# Substitutions in a nanobody directed at a Pseudomonas DUF416 family protein

The target was a DUF416 family protein from Pseudomonas, possibly a single domain of it.

Target sequence: MQALERIELYVALKSLDRLAGLQGPRALAVPRFCRDFIDQAWTCLAGGPAPDCEGLEAAIDAVVVDEQDATSAQVISNLYLYAFSDLLLYFEQGEGQSLECVQASIIDLHDYLAAQAFLERAGISDGVVLSPSQEQQIAADPVYARERQLLETDRLHAQQLGNWQVVITMR

Starting nanobody, numbered sequentially along the chain: EVQLVESGGGLVQAGESLRLSCAASGSTSRFPTMGWYRQPPGKQREGVAAIRGGWLISYAESVKGRFAISKANAKNTVYLQMNSLRPEDTAVYYCKVRQGFPDYWGQGTQVTVSS

Binding was never measured; all structures and effects are computational predictions.

## The three binding loops

Upon p.Ser27Asn in the nanobody's CDR1, with p.Arg52His and p.Ser58Ala in CDR2, the complex was predicted to form less readily. The changes removed a positive charge and two hydroxyls, but neither this variant nor the parent sequence could be placed reliably on the target, so no contact explained the loss.

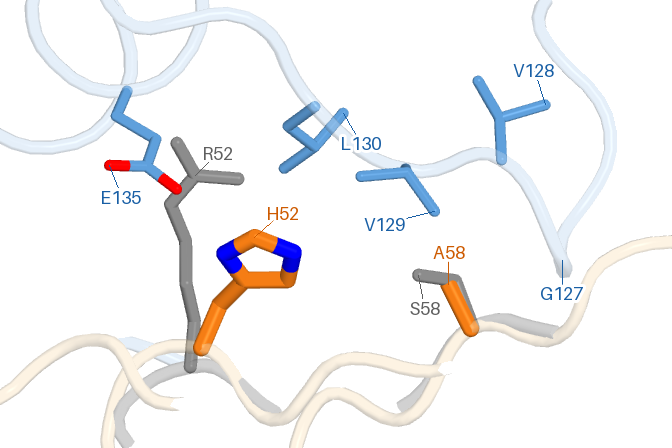
Substitutions p.Arg52His and p.Ser58Ala near target Gly127 to Leu130 and Glu135, with the old binder overlaid on the new pose (old side chains gray, new orange, target blue). These views use one predicted model apiece and draw its polar contacts as dashes; the text follows the consensus of the predictions, so the two can differ.

It seemed that p.Arg98Phe, placed in CDR3 of the parent sequence, was unfavorable to predicted binding. An aromatic ring replaced a flexible cation, and the binding mode remained uncertain.

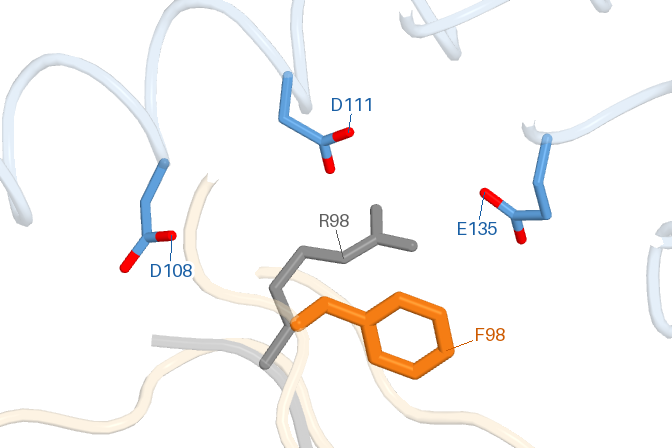
Substitution p.Arg98Phe with target Asp108, Asp111 and Glu135.

The variant combining p.Thr33Leu in CDR1 with p.Arg52Lys and p.Gly54Phe in CDR2 was dropped for poorer predicted binding. It kept the charge at position 52 and added hydrophobic bulk elsewhere, but no individual effect could be separated.

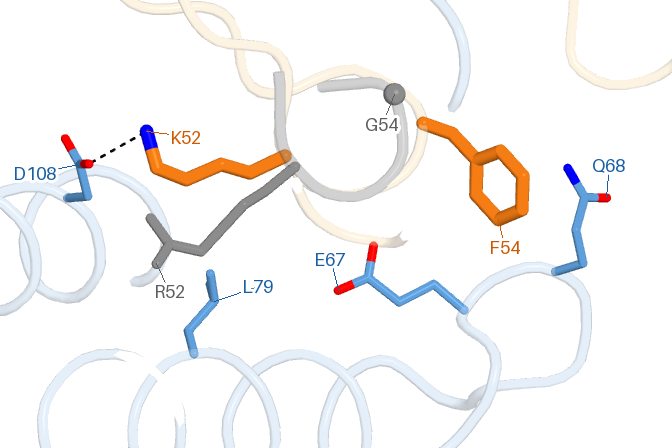
Substitutions p.Arg52Lys and p.Gly54Phe near target Glu67, Gln68, Leu79 and Asp108, with the old binder overlaid on the new pose.

Relative to the parent sequence, p.Arg98Asn gave weaker modelled binding, again without dependable contacts. A small polar amide thus replaced arginine no more successfully than an aromatic ring had.

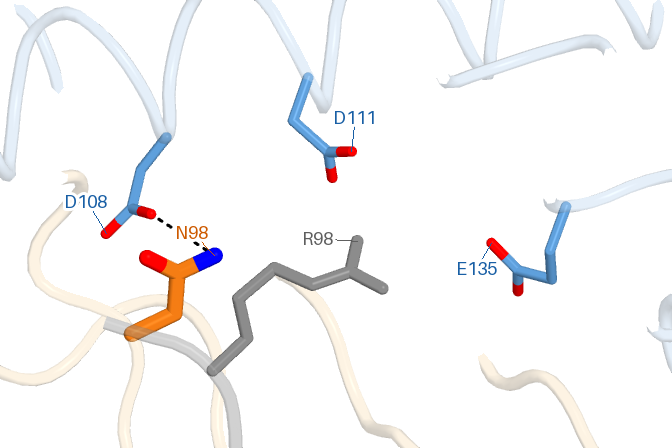
Substitution p.Arg98Asn with target Asp108, Asp111 and Glu135.

Upon p.Gly54Lys in CDR2, the complex was expected to form less readily. The interface was unresolved, although glycine may have allowed a loop conformation that lysine disfavored.

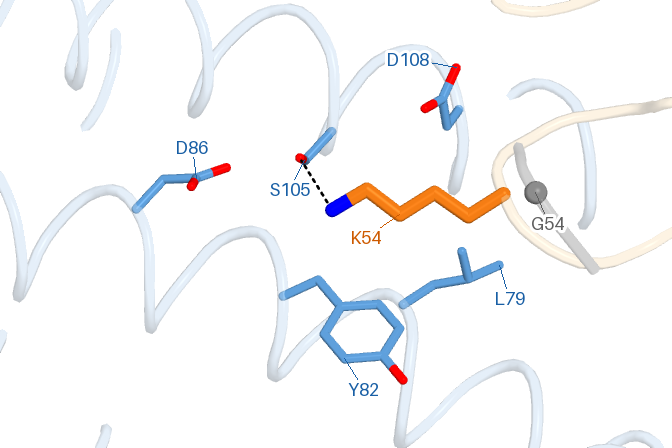
Substitution p.Gly54Lys near target Leu79, Tyr82, Asp86, Ser105 and Asp108, with the old binder overlaid on the new pose.

In the same loop, p.Arg52Tyr appeared to hinder predicted binding. No trustworthy contacts emerged, but this variant changed position 52 alone and so suggested that arginine's charge or reach mattered there.

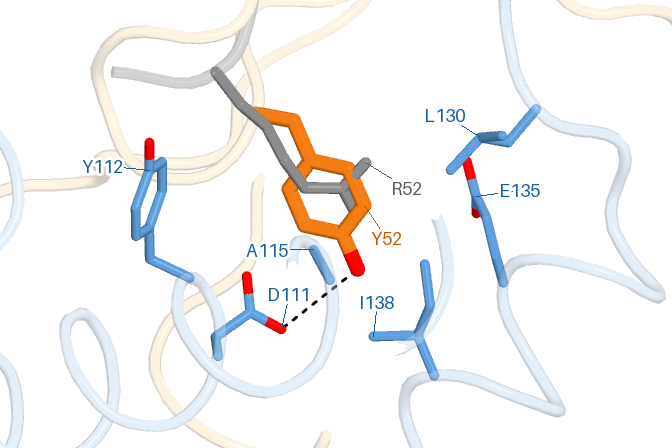
Substitution p.Arg52Tyr with target Asp111, Tyr112, Ala115, Leu130, Glu135 and Ile138.

The variant carrying p.Ser27Leu and p.Thr33Val in CDR1 and p.Gly100Pro in CDR3 was set aside as a poorer predicted binder. Proline restricts the backbone and lacks an amide hydrogen, but with three changes and no settled orientation the cause was unknown.

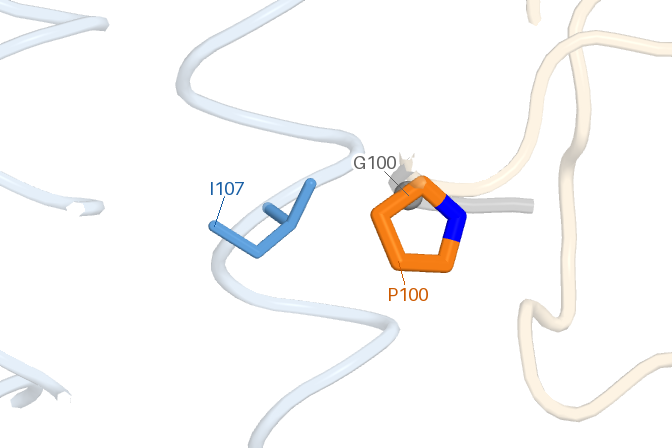
Substitution p.Gly100Pro near target Ile107, with the old binder overlaid on the new pose.

Compared with the parent sequence, p.Phe101Glu in CDR3 gave roughly equivalent modelled binding and was not retained. No contacts could be assigned to explain this tolerance of an acid in place of a ring.

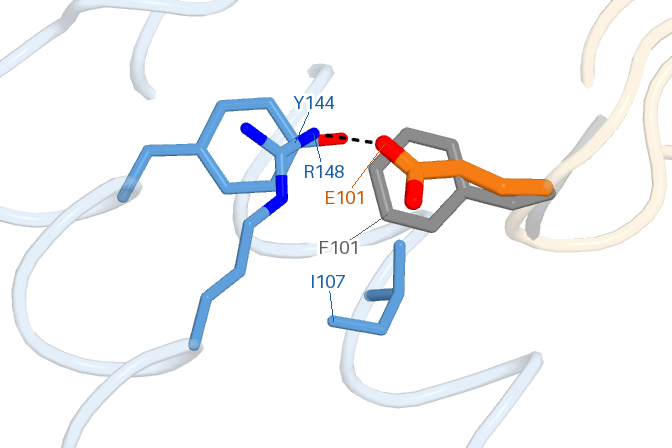
Substitution p.Phe101Glu with target Ile107, Tyr144 and Arg148.

Upon p.Arg98His, the complex was predicted to form less readily, and its geometry stayed uncertain. Phenylalanine, asparagine and the mostly neutral histidine all lacked arginine's long cationic side chain, a plausible common reason for their losses.

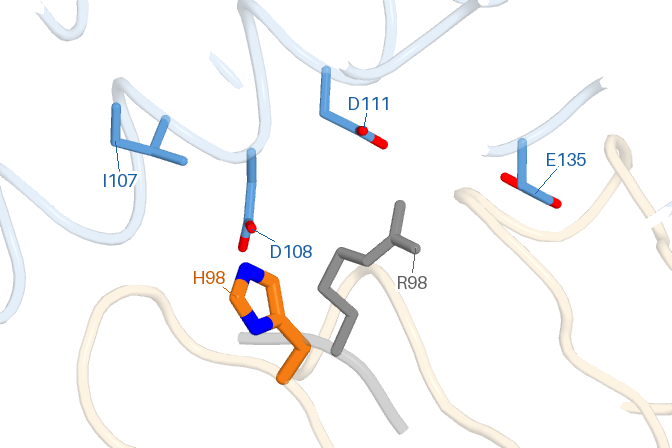
Substitution p.Arg98His with target Ile107, Asp108, Asp111 and Glu135.

It seemed that p.Gly53Lys in CDR2 was unfavorable to computed binding. The position may have had little room for a long, charged side chain, though no reliable structure confirmed this.

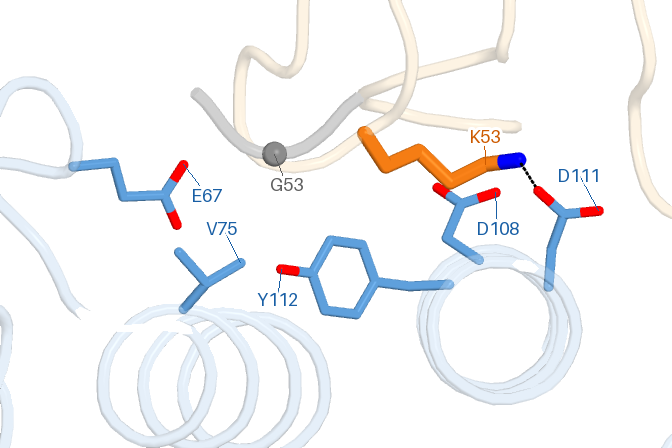
Substitution p.Gly53Lys with target Glu67, Val75, Asp108, Asp111 and Tyr112.

## CDR1, CDR2 and the adjoining target surfaces

The variant with p.Thr28Ile and p.Arg30Lys in CDR1 and p.Tyr59Phe in CDR2 brought neither gain nor loss in predicted binding. Unlike the parent sequence, it adopted a well-defined orientation. Its Lys30 lay against target Tyr82, hydrogen-bonded to Ser85 and formed a salt bridge with Asp86, while its Ile28 grazed target Cys101. The backbone of nanobody Phe59 paired with those of target Gly127 and Val129, an interaction needing no side-chain hydroxyl. These contacts yielded no overall advantage, and the substitutions were not kept.

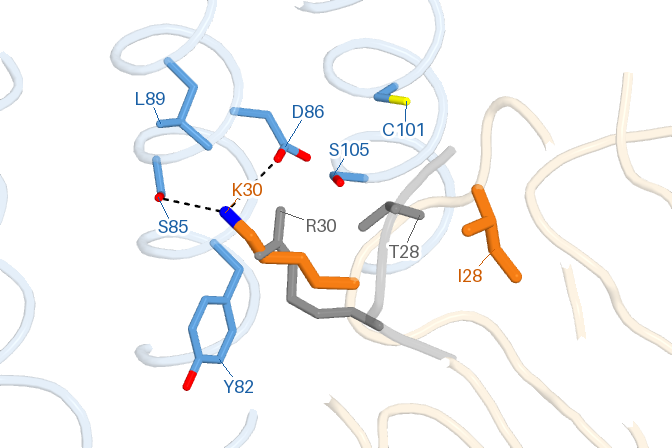
Substitutions p.Arg30Lys and p.Thr28Ile with target Tyr82, Ser85, Asp86, Leu89, Cys101 and Ser105.

Relative to the parent sequence, p.Leu56Met in CDR2 gave stronger modelled binding. Whereas Leu56 had no assignable partner, Met56 rested on the helical target residue Leu119 in a well-defined complex. Methionine is hydrophobic like leucine but unbranched and more flexible, which probably helped it fit this surface. The variant became the parent sequence.

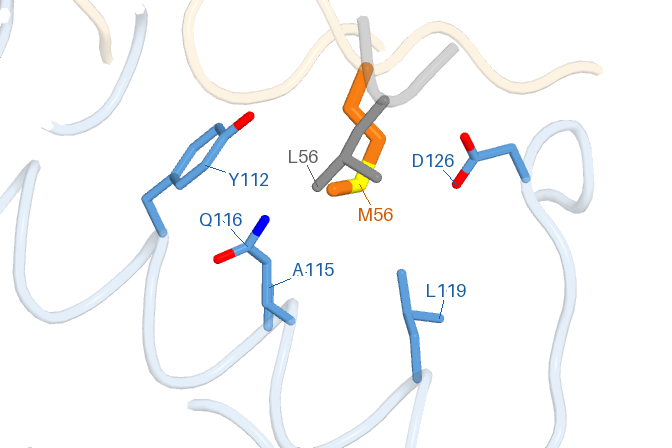
Substitution p.Leu56Met with target Tyr112, Ala115, Gln116, Leu119 and Asp126.

Upon p.Ser29Pro in CDR1, with p.Ser58Trp and p.Tyr59Asn in CDR2, the complex was predicted to form far less readily. In the parent sequence, Ser29 had hydrogen-bonded to target Asp108. Nanobody Ser58 had nestled against the target loop from Gly127 to Val129, hydrogen-bonding to the Val128 backbone, and Tyr59 had paired backbones with target Gly127. The variant could no longer be placed with confidence. Tryptophan may have crowded the loop, and proline could not donate serine's hydrogen bond, but neither was tested alone.

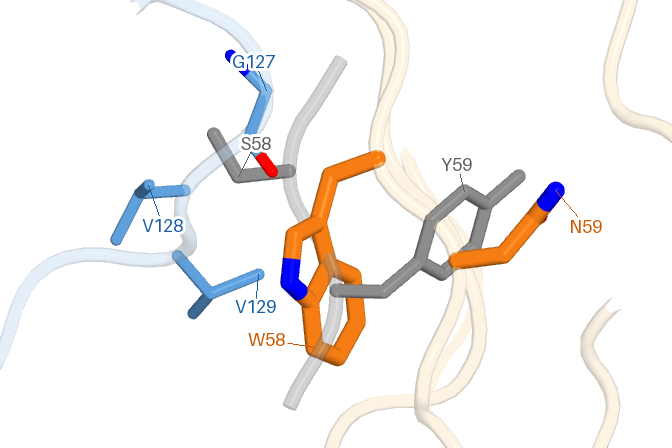
Substitutions p.Ser58Trp and p.Tyr59Asn with target Gly127, Val128 and Val129.

Placed in the parent sequence, p.Gly54Tyr seemed unfavorable to predicted binding. Gly54 had only brushed target Glu67, yet with tyrosine the defined orientation was lost. Together with the lysine and phenylalanine variants, this suggested a need for small size or backbone flexibility.

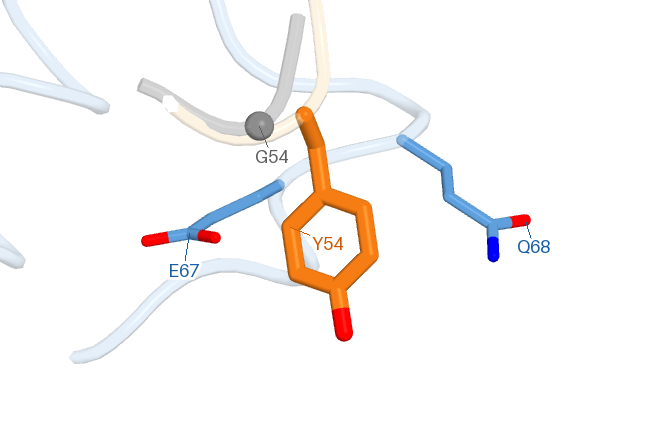
Substitution p.Gly54Tyr with target Glu67 and Gln68.

## The helical face around target Asp108

The variant combining p.Gly53Ala in CDR2 with p.Gln99Arg and p.Phe101Leu in CDR3 was retained as the parent sequence, with much better predicted binding. Gln99 had made only glancing contact with target Ile107. Arg99 formed salt bridges with target Asp86 and Asp108, hydrogen-bonded to Ser105 and the Cys101 backbone, and lay against Ala104, as suited a long cation on an acidic surface. Nanobody Phe101 had rested on target Ala139 and Arg148, whereas Leu101 met Ile107 and Arg148. At position 53, light contacts with target Val75 and Tyr112 gave way to equally light ones with Glu67, Leu79 and Tyr112.

The nanobody also shifted. Its Ser29 and Arg30 lost hydrogen bonds to target Asp108, and its Phe31 left target Glu67. Meanwhile its Pro32 settled against target Asp108, its Trp55 gained a backbone hydrogen bond to target Glu67, and its Tyr59 paired backbones with target Val129. The gain could not be assigned to any one substitution.

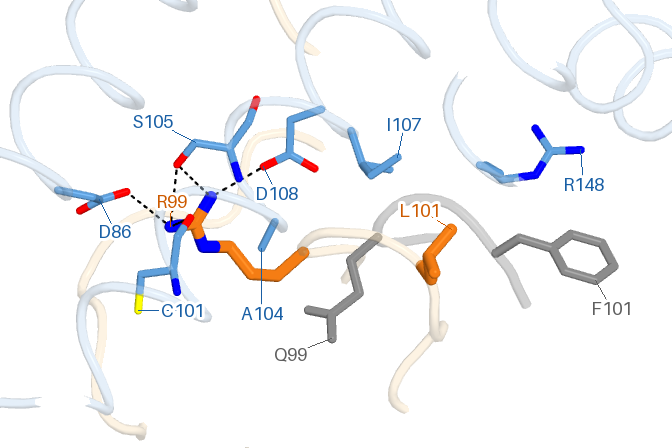
Substitutions p.Gln99Arg and p.Phe101Leu with target Asp86, Cys101, Ala104, Ser105, Ile107, Asp108 and Arg148.

Against this parent sequence, p.Pro32Gly and p.Thr33Ile in CDR1, p.Trp55Val in CDR2 and p.Asp103Glu in CDR3 together gave stronger modelled binding and were kept. Gly32 exchanged proline's packing on target Asp108 for a backbone hydrogen bond, plausibly through its newly available amide hydrogen. Nanobody Ile33 skimmed target Asp111, where threonine had no persistent partner, and neither acid at position 103 engaged the target steadily. Trp55 had lain against target Glu67 and Gln68; the smaller Val55 lost the backbone hydrogen bond and contacted Glu67 and hydrophobic Val75.

Elsewhere, nanobody Arg52, Ala53 and Met56 gained packing against target Ala115, Tyr112 and Leu119, respectively. Its Arg99 lost both salt bridges and the bond to target Ser105, so these were apparently dispensable in this setting. Again, no substitution was isolated.

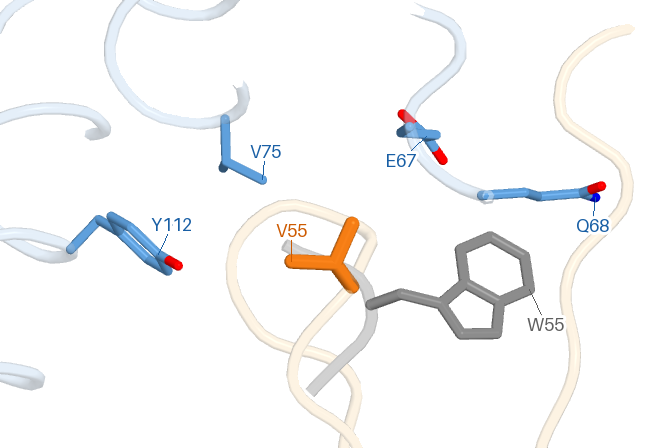
Substitution p.Trp55Val with target Glu67, Gln68, Val75 and Tyr112.

## The interface as a whole

This last variant was the best overall, with a confidently modelled interface and far better predicted binding than the starting nanobody.

Final sequence: EVQLVESGGGLVQAGESLRLSCAASGSTSRFGIMGWYRQPPGKQREGVAAIRAGVMISYAESVKGRFAISKANAKNTVYLQMNSLRPEDTAVYYCKVRRGLPEYWGQGTQVTVSS

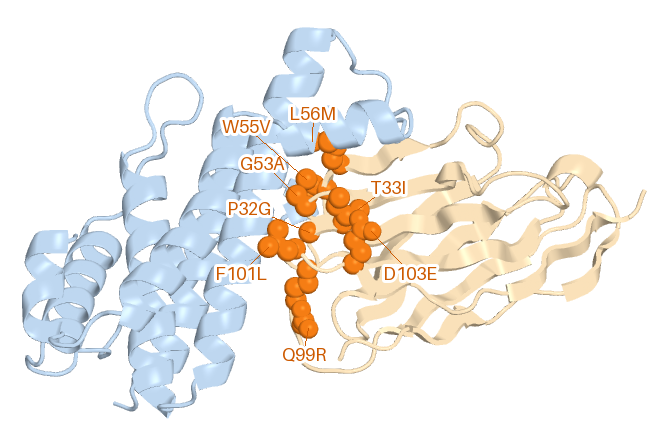
The final complex, with the target pale blue, the nanobody pale orange and side chains differing from the start as orange spheres.

The predictions favored cationic side chains opposite the target's acids. Nanobody Arg52 formed salt bridges with target Asp111 and Glu135, Arg98 with Asp111, Arg30 with Asp86 beside Tyr82, and framework Lys71 with Glu67. Target Asp108 was instead hydrogen-bonded by the backbones of nanobody Gly32 and Gly100.

Small or aliphatic side chains suited the packing sites. Nanobody Met56, the only substitution shown to help on its own, covered target Tyr112 and Leu119. Ala53 met target Tyr112, Val55 met Glu67 and Val75, and Leu101 met Ile107 and Arg148, while Arg99 rested on Ala104. The target loop from Gly127 to Val129 accommodated a small Ser58, backbone pairing from Tyr59 and contact from framework Glu61.

The predictions argued against replacing nanobody Arg52 or Arg98 with neutral residues and against large side chains at positions 53 and 54. More tentatively, since these occurred only in combinations, they disfavored tryptophan at position 58 and proline at positions 29 and 100.